# Point mutations in a nanobody designed against a DUF4440 protein

The surface covered by the modelled binder comprises two helical stretches near the target's N terminus, the loop residues between them, and a loop from much later in the chain. The target is a DUF4440 domain-containing protein from Microbacterium testaceum, and the binder is a 126-residue nanobody (VHH).

Target sequence: MDTEAAWAAERALLRPDVRHDETALRTLLAPDFREFGQSGRAYDRNQMIAALLVSPGEDVPIHLSEQTTLPLGPDTVLLTYLLSHDGRLSRRSSVWRCADGEPRLVFHQGTSVGG

Starting nanobody: EVQLVESGGGLVQPGGSLRLSCAASGRTSSIKAMAWFRQAPGQEREFVAGISLTTYVELYADSVRGRFTNSRDNSKNTLYLQMNSLRAEDTAVYYCAATTTFNFSKMTRVEGYDYWGQGTLVTVSS

This is the structural model for those sequences.
């Protein structure tokens, strides 16, 4: 398991150019990917990609803090962190599977902090 | 076939900055990742910074994190390395490397790269 590869891939998914690149997204998101968004909406891979491709690409500073890495198995890791984006805070969790040297995001959930 | 040509090396004082360029030519559409390595006299070639061209995932050696930054010209297969806050221990020949068979587990390893440039010398000295 390569936890640095998982963190590098997590950071890549936060980049606007990656979030507007369907090929990169299909490489990084597992076929069985699921996300629960901050609004409570659930997304599969195709739904998430469609939503990202139409969203505004903004070059807004982001900051990650409180990073924690928890191995869940030989090829699987849970990442958690606090994300500051455009003055808004959210707690994030991501489950990455890193089989064959290819990190693939299996699950992501974001929860808003505060009101 | 892929050819890599580095440029931008030179003499700089400690604390200074340099920007290295790596221009790729040939069958550049097949390149999946590019990286910078460096080699000081009597030492093995060591990883400095790398980037996937398909996913834009970036990795940096601990010794340069926060000081060196990769960037790319989106219309070209040209990789730049912005080196800030240079130190004497950064003195080395810097090599650009590329691969068409990218694997994250080999991203920081010499064996992960198929094509190499000739190198550009960076000297950090008073």
């Amino acid at each position: 398991m390569d936890t640095e590869a998982a963190w590098a891939a997590e950071r890549a998914l936060l980049r606007p150019d990656v979030r507007h690149d369907e090929t990169a997204l299909r490489t990084l998101l597992a076929p069985d990917f699921r996300e629960f968004g901050q609004s409570g909406r659930a997304y599969d891979r195709n739904q998430m990609i469609a939503a990202l491709l139409v969203s505004p690409g903004e070059d807004v500073p982001i900051h990650l803090s409180e990073q924690t890495t928890l191995p869940l198995g030989p090829d699987t890791v849970l990442l958690t962190y606090l994300l500051s984006h455009d003055g808004r805070l959210s707690r994030r969790s991501s489950v990455w599977r890193c089989a064959d040297g290819e990190p693939r995001l299996v699950f992501h959930q974001g929860t808003s902090v505060g009101g | 076939e892929v050819q890599l040509v580095e440029s931008g090396g030179g003499l700089v004082q400690p604390g200074g900055s340099l920007r290295l360029s790596c221009a790729a030519s040939g069958r550049t559409s097949s390149i999946k990742a590019m990286a910078w390595f460096r080699q000081a006299p009597g030492q093995e070639r060591e990883f400095v910074a790398g980037i996937s061209l398909t996913t834009y995932v970036e990795l940096y050696a601990d010794s340069v994190r926060g000081r060196f930054t990769n960037s790319r010209d989106n219309s070209k297969n040209t990789l730049y390395l912005q080196m800030n806050s240079l130190r004497a221990e950064d003195t080395a020949v810097y090599y650009c490397a590329a691969t068409t068979t990218f694997n994250f587990s080999k991203m920081t390893r010499v064996e992960g790269y198929d094509y190499w440039g000739q190198g550009t010398l960076v000297t950090v000295s008073s």

All structures and outcomes here come from computational prediction, and none has been measured in an assay. Residues are numbered sequentially along each chain, without an antibody numbering scheme. Each candidate carries one nanobody mutation and is compared with the parent sequence, the best design up to that point. The starting nanobody cannot be placed on the target with confidence.

## Val57 to Ala

The complex with the nanobody bearing Val57 to Ala is predicted to be tighter than with the parent sequence. A defined binding mode emerges, in which this CDR2 residue rests against target Ala8. A methyl group probably lets the loop approach the helix more closely than branched valine allows. Ala57 is carried forward.

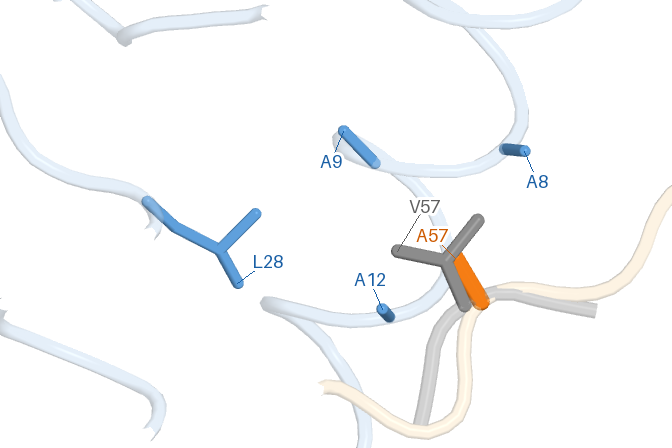
Val57 to Ala near target Ala8, Ala9, Ala12 and Leu28, with the old side chain gray, the new one orange and target residues blue. These views use one predicted model apiece and draw its polar contacts as dashes; the text counts only contacts that most of the models share.

## Leu59 to Val

The computed verdict on Leu59 to Val is greatly reduced binding. Leucine, in CDR2, lies against target Glu4 and Ala8, whereas the valine candidate has no reliable placement. Valine is also hydrophobic, but it is shorter and branches next to the backbone, so it may fit this stretch of helix poorly. Leu59 stays.

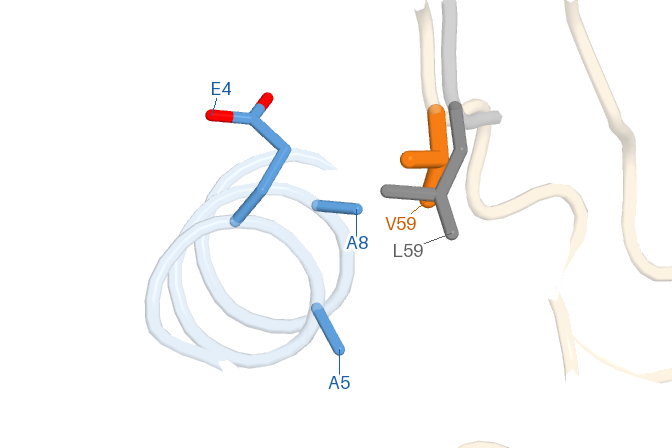
Leu59 to Val beside target Glu4, Ala5 and Ala8.

## Thr54 to Tyr

With Thr54 to Tyr, predicted affinity worsens. The CDR2 threonine only grazes target Ala24 and Thr27, yet with tyrosine the binding mode becomes uncertain. Such light contacts explain little, although the ring may be too bulky for this edge of the interface. Thr54 is kept.

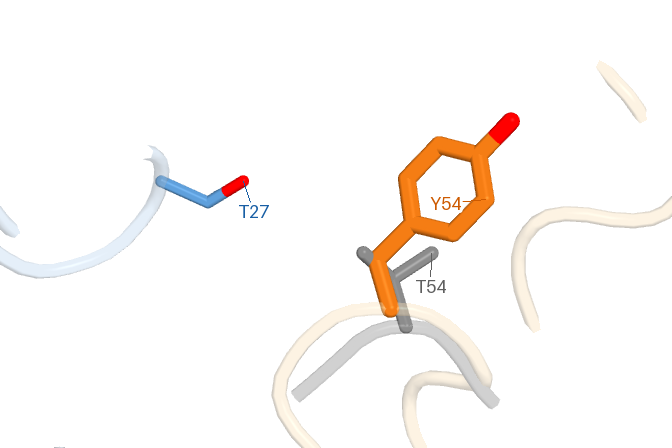
Thr54 to Tyr beside target Thr27.

## Phe104 to His

Phe104 to His gives a complex predicted to be far looser. In CDR3, the phenylalanine contacts target Ala5 and Pro103 and shares a backbone hydrogen bond with target Glu102. The histidine candidate cannot be positioned reliably, suggesting that a smaller, polar ring is a poor partner for these nonpolar residues. Phe104 remains.

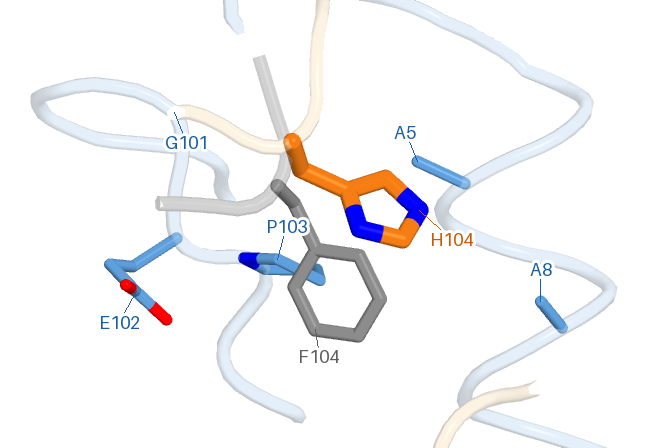
Phe104 to His among target Ala5, Ala8, Gly101, Glu102 and Pro103.

## Tyr56 to Pro

For Tyr56 to Pro, the prediction is much weaker binding. This CDR2 tyrosine lies across target Arg15, Asp17 and Val18, and no dependable arrangement is found with proline. Proline lacks the reach to cover those residues and restricts the backbone, either of which could contribute. The mutation is dropped.

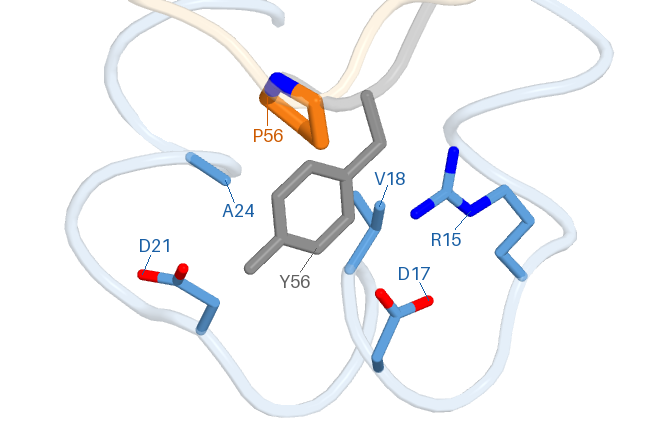
Tyr56 to Pro near target Arg15, Asp17, Val18, Asp21 and Ala24.

## Asn103 to Arg

On changing Asn103 to Arg, computed affinity improves greatly. The CDR3 asparagine only skims target Asp100, Gly101 and Glu102, while arginine settles against Glu102. Its neighbors engage more fully too: nanobody Phe104 gains contact with target Ala9 and Leu28, and nanobody Ser105 gains a backbone hydrogen bond with target Glu102. A long, positive side chain plausibly suits this acidic loop and helps to seat CDR3. Arg103 joins Ala57 in the parent sequence.

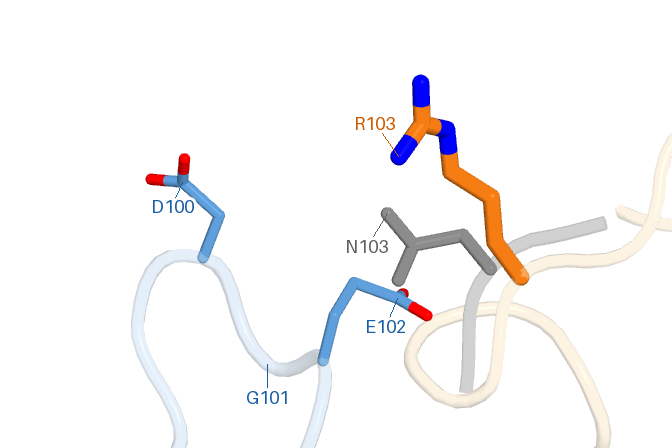
Asn103 to Arg beside target Asp100, Gly101 and Glu102.

## Ser105 to Glu

The complex bearing Ser105 to Glu is expected to be much looser. This CDR3 serine sits against target Gly101 and hydrogen bonds to target Glu102 through both side-chain and backbone interactions. With glutamate, the model is unsure where the nanobody sits. The mutation removes the hydroxyl and puts negative charge beside an acidic loop, where repulsion is likely. Ser105 stays.

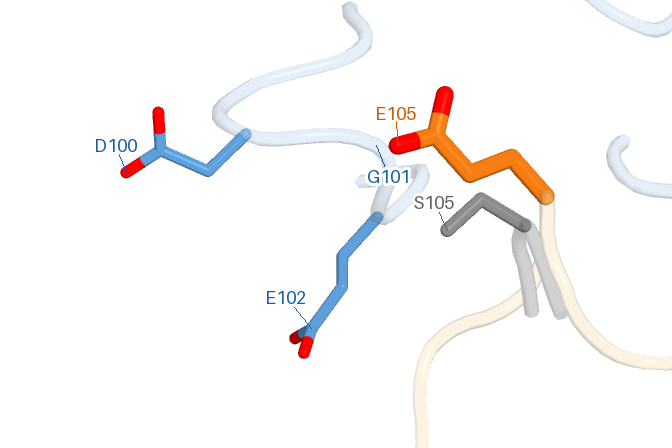
Ser105 to Glu near target Asp100, Gly101 and Glu102.

## Arg103 to Gly

The modelled verdict on Arg103 to Gly is sharply reduced binding. A backbone hydrogen bond replaces the arginine's packing against target Glu102, and nanobody Phe104 loses touch with target Leu28. A new salt bridge between nanobody Glu58 and target Arg15 does not compensate. As with asparagine, the absence of the long, basic side chain seems to leave CDR3 less well seated. Arg103 is retained.

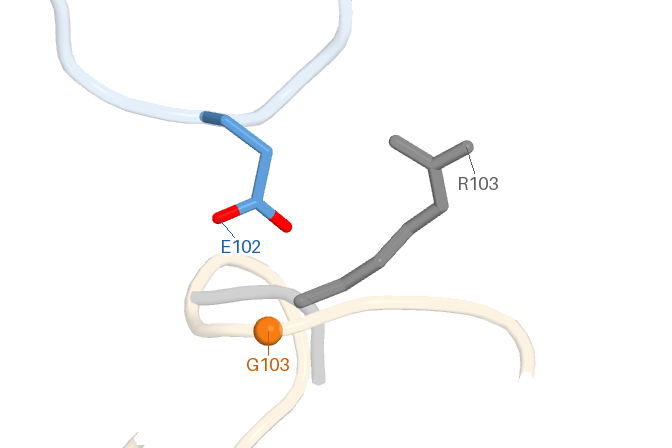
Arg103 to Gly beside target Glu102.

## Tyr56 to Phe

Predicted affinity falls with Tyr56 to Phe. The ring still meets target Arg15 and Val18, but contact with target Asp17 disappears. Because only the hydroxyl is removed, the result suggests that a polar tip is useful near this aspartate. The parent sequence is unchanged.

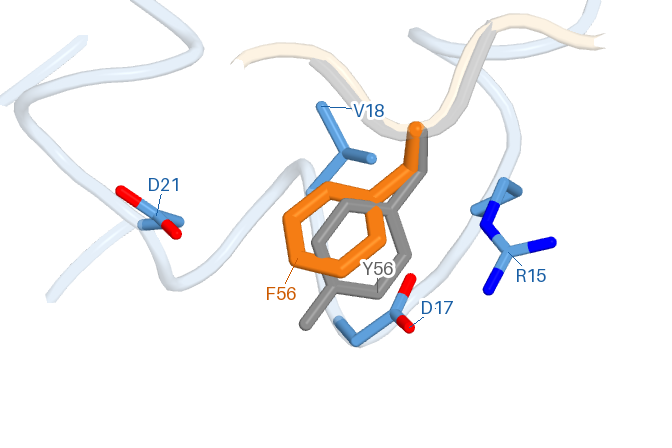
Tyr56 to Phe near target Arg15, Asp17, Val18 and Asp21.

## Ala57 to Phe

The nanobody bearing Ala57 to Phe is predicted to form a far looser complex. Alanine fits against target Ala8, while phenylalanine, like the original valine, yields no trustworthy placement. Together these variants imply that there is room for very little side chain against the helix. Ala57 is kept.

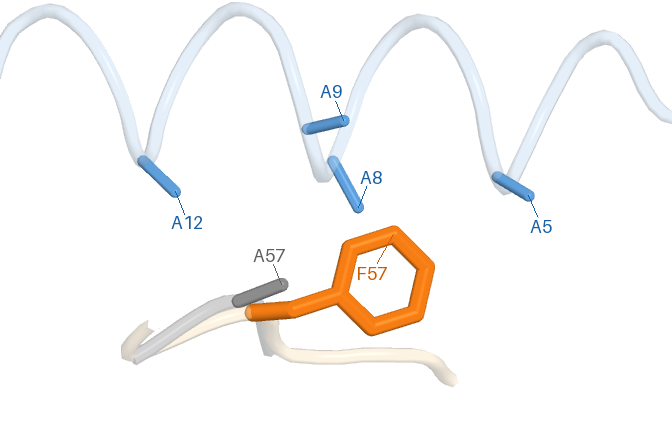
Ala57 to Phe facing target Ala5, Ala8, Ala9 and Ala12.

## Phe104 to Tyr

The computed result for Phe104 to Tyr is greatly reduced binding. Tyrosine keeps the contacts with target Ala5 and Pro103 and the backbone hydrogen bond with Glu102, but loses Ala9 and Leu28. It adds packing against target Glu102 and a main-chain hydrogen bond with Gly101, and nanobody Glu58 pairs with target Arg15. These gains fall short, probably because the hydroxyl is unwelcome in the nonpolar patch and displaces the ring. Phe104 stays.

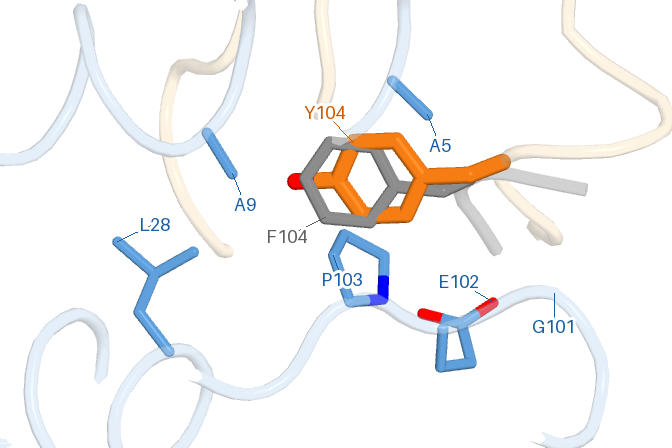
Phe104 to Tyr among target Ala5, Ala9, Leu28, Gly101, Glu102 and Pro103.

## Ser105 to Tyr

With Ser105 to Tyr, expected affinity declines. Contact with target Gly101 and the backbone hydrogen bond with Glu102 persist, but the side-chain hydrogen bond is lost, and nanobody Phe104 leaves target Ala9. Tyrosine's hydroxyl presumably lies too far from the backbone to stand in for serine's. The mutation is not adopted.

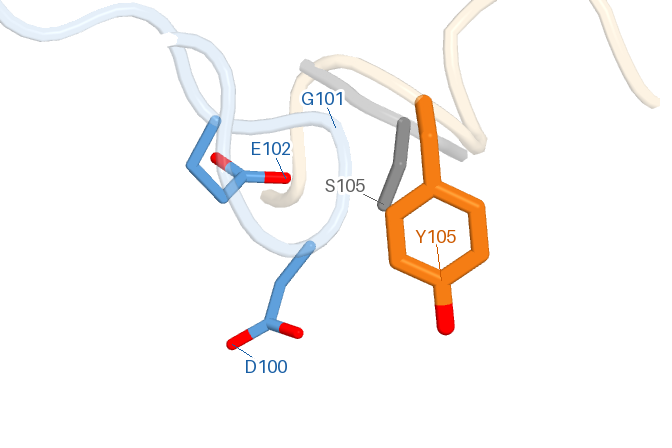
Ser105 to Tyr near target Asp100, Gly101 and Glu102.

## Ser105 to Gly

Ser105 to Gly gives a complex predicted to be looser. Glycine has backbone hydrogen bonds with target Gly101 and Glu102, but gives up serine's packing and side-chain hydrogen bond. Since removing the side chain is costly, as is enlarging it, the short hydroxyl itself appears to matter. Ser105 remains.

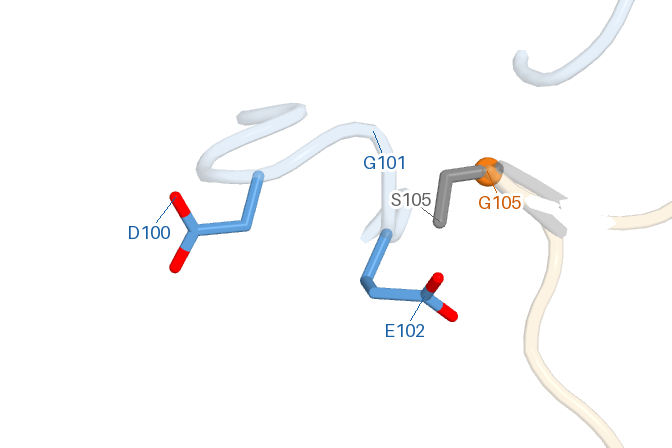
Ser105 to Gly near target Asp100, Gly101 and Glu102.

## Thr54 to Glu

The prediction for Thr54 to Glu is reduced binding. Glutamate keeps a marginal contact with target Ala24, loses the one with Thr27 and finds no charged partner. The contacts do not clearly account for the decline, though both replacements tried here are larger than threonine. Thr54 stays.

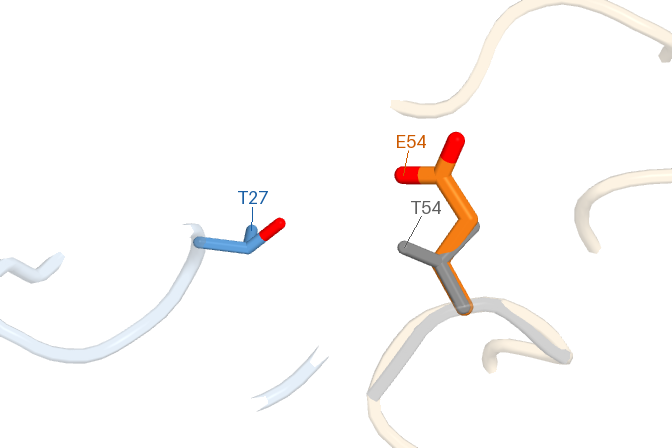
Thr54 to Glu beside target Thr27.

## Phe104 to Asp

Computed affinity drops steeply with Phe104 to Asp. The ring that contacts target Ala5, Ala9, Leu28 and Pro103 gives way to a short carboxylate, and the complex can no longer be modelled with confidence. Taken with histidine and tyrosine, this points to a site that needs a wholly nonpolar side chain. Phe104 is retained.

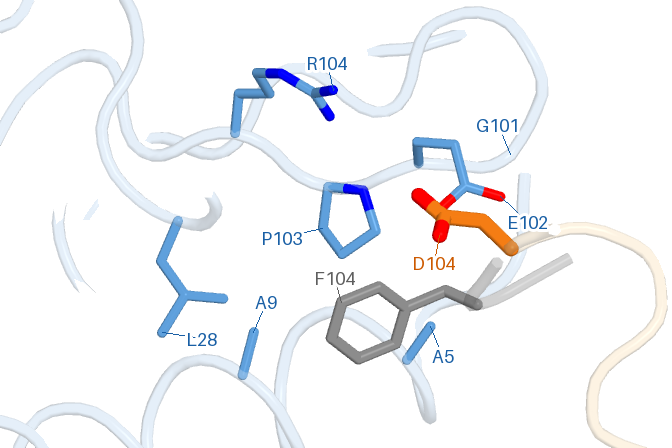
Phe104 to Asp, laid onto the parent's pose, with target Ala5, Ala9, Leu28, Gly101, Glu102, Pro103 and Arg104.

## Tyr56 to Arg

The complex bearing Tyr56 to Arg is predicted to be tighter. Arginine preserves the contacts with target Arg15 and Val18 and forms salt bridges with target Asp17 and Asp21. Its long stem apparently substitutes for the ring, while its charged tip serves the aspartates better than a hydroxyl does, consistent with the poorer results for phenylalanine and proline. Arg56 enters the parent sequence.

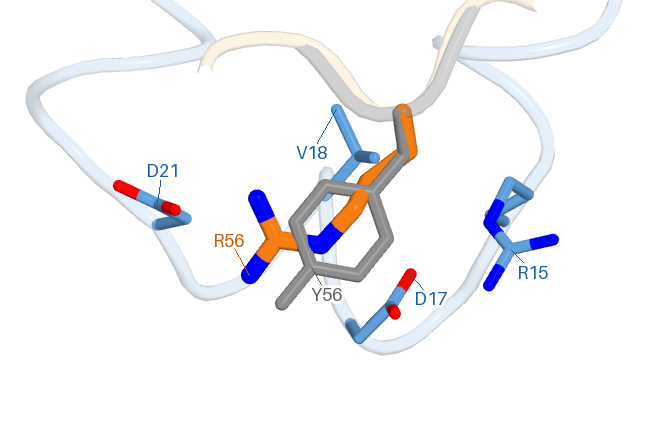
Tyr56 to Arg near target Arg15, Asp17, Val18 and Asp21.

## Leu59 to Trp

The modelled verdict on Leu59 to Trp is greatly reduced binding. Despite its size, tryptophan only brushes target Glu4 and Ala8. Three other packing contacts vanish: nanobody Arg56 with target Arg15, Arg103 with target Glu102, and Phe104 with target Leu28. In exchange, nanobody Glu58 pairs with target Arg15, Met107 meets target Glu4, and Phe104 forms a main-chain hydrogen bond with target Gly101. The large ring seems to shift the whole interface, so, alongside valine, it suggests a need for leucine's size and shape. Leu59 is kept.

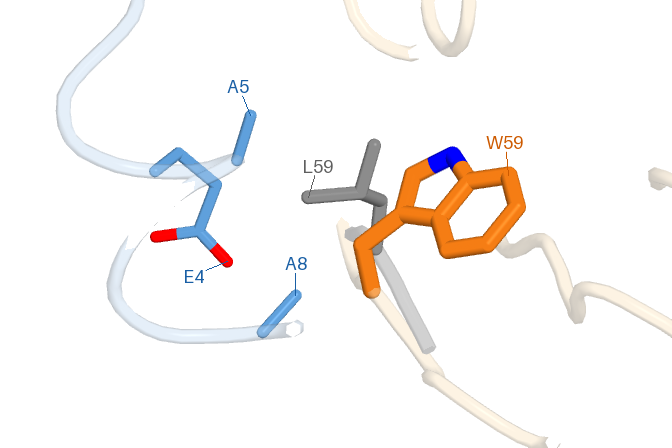
Leu59 to Trp beside target Glu4, Ala5 and Ala8.

## The resulting design

The best design combines Val57 to Ala, Asn103 to Arg and Tyr56 to Arg. Its interface is modelled with confidence, and its predicted binding is far better than that of the starting nanobody.

Final nanobody: EVQLVESGGGLVQPGGSLRLSCAASGRTSSIKAMAWFRQAPGQEREFVAGISLTTRAELYADSVRGRFTNSRDNSKNTLYLQMNSLRAEDTAVYYCAATTTFRFSKMTRVEGYDYWGQGTLVTVSS

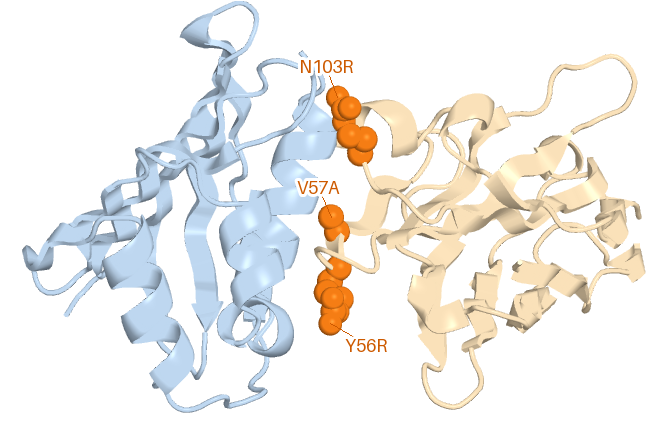
The whole final complex, with the target pale blue, the nanobody pale orange and the side chains that differ from the start as orange spheres.

## What the predictions favor against this target

The predictions favor closely fitted nonpolar side chains over the target's helices. In the nanobody, these are a small alanine at 57 against target Ala8, leucine at 59 against target Glu4 and Ala8, and phenylalanine at 104 against target Ala9, Leu28 and Pro103.

The acidic loops favor positive charge and a well-placed hydroxyl. In the final model, nanobody Arg56 forms salt bridges with target Asp17 and Asp21, Arg103 forms one with target Glu102, and Ser105 hydrogen bonds to the same glutamate. Nanobody Thr55 rests on target Thr27 and Leu28, and framework Arg65 pairs with target Glu4, although neither position was varied.

The predictions disfavor added bulk at nanobody positions 54, 57 and 59, shortening at 59 or 103, proline or a purely nonpolar ring at 56, polar groups at 104, and replacement of Ser105, above all by glutamate. New contacts alone are a poor guide: each candidate that gains the salt bridge from nanobody Glu58 to target Arg15 also loses other packing and is predicted to bind much more weakly.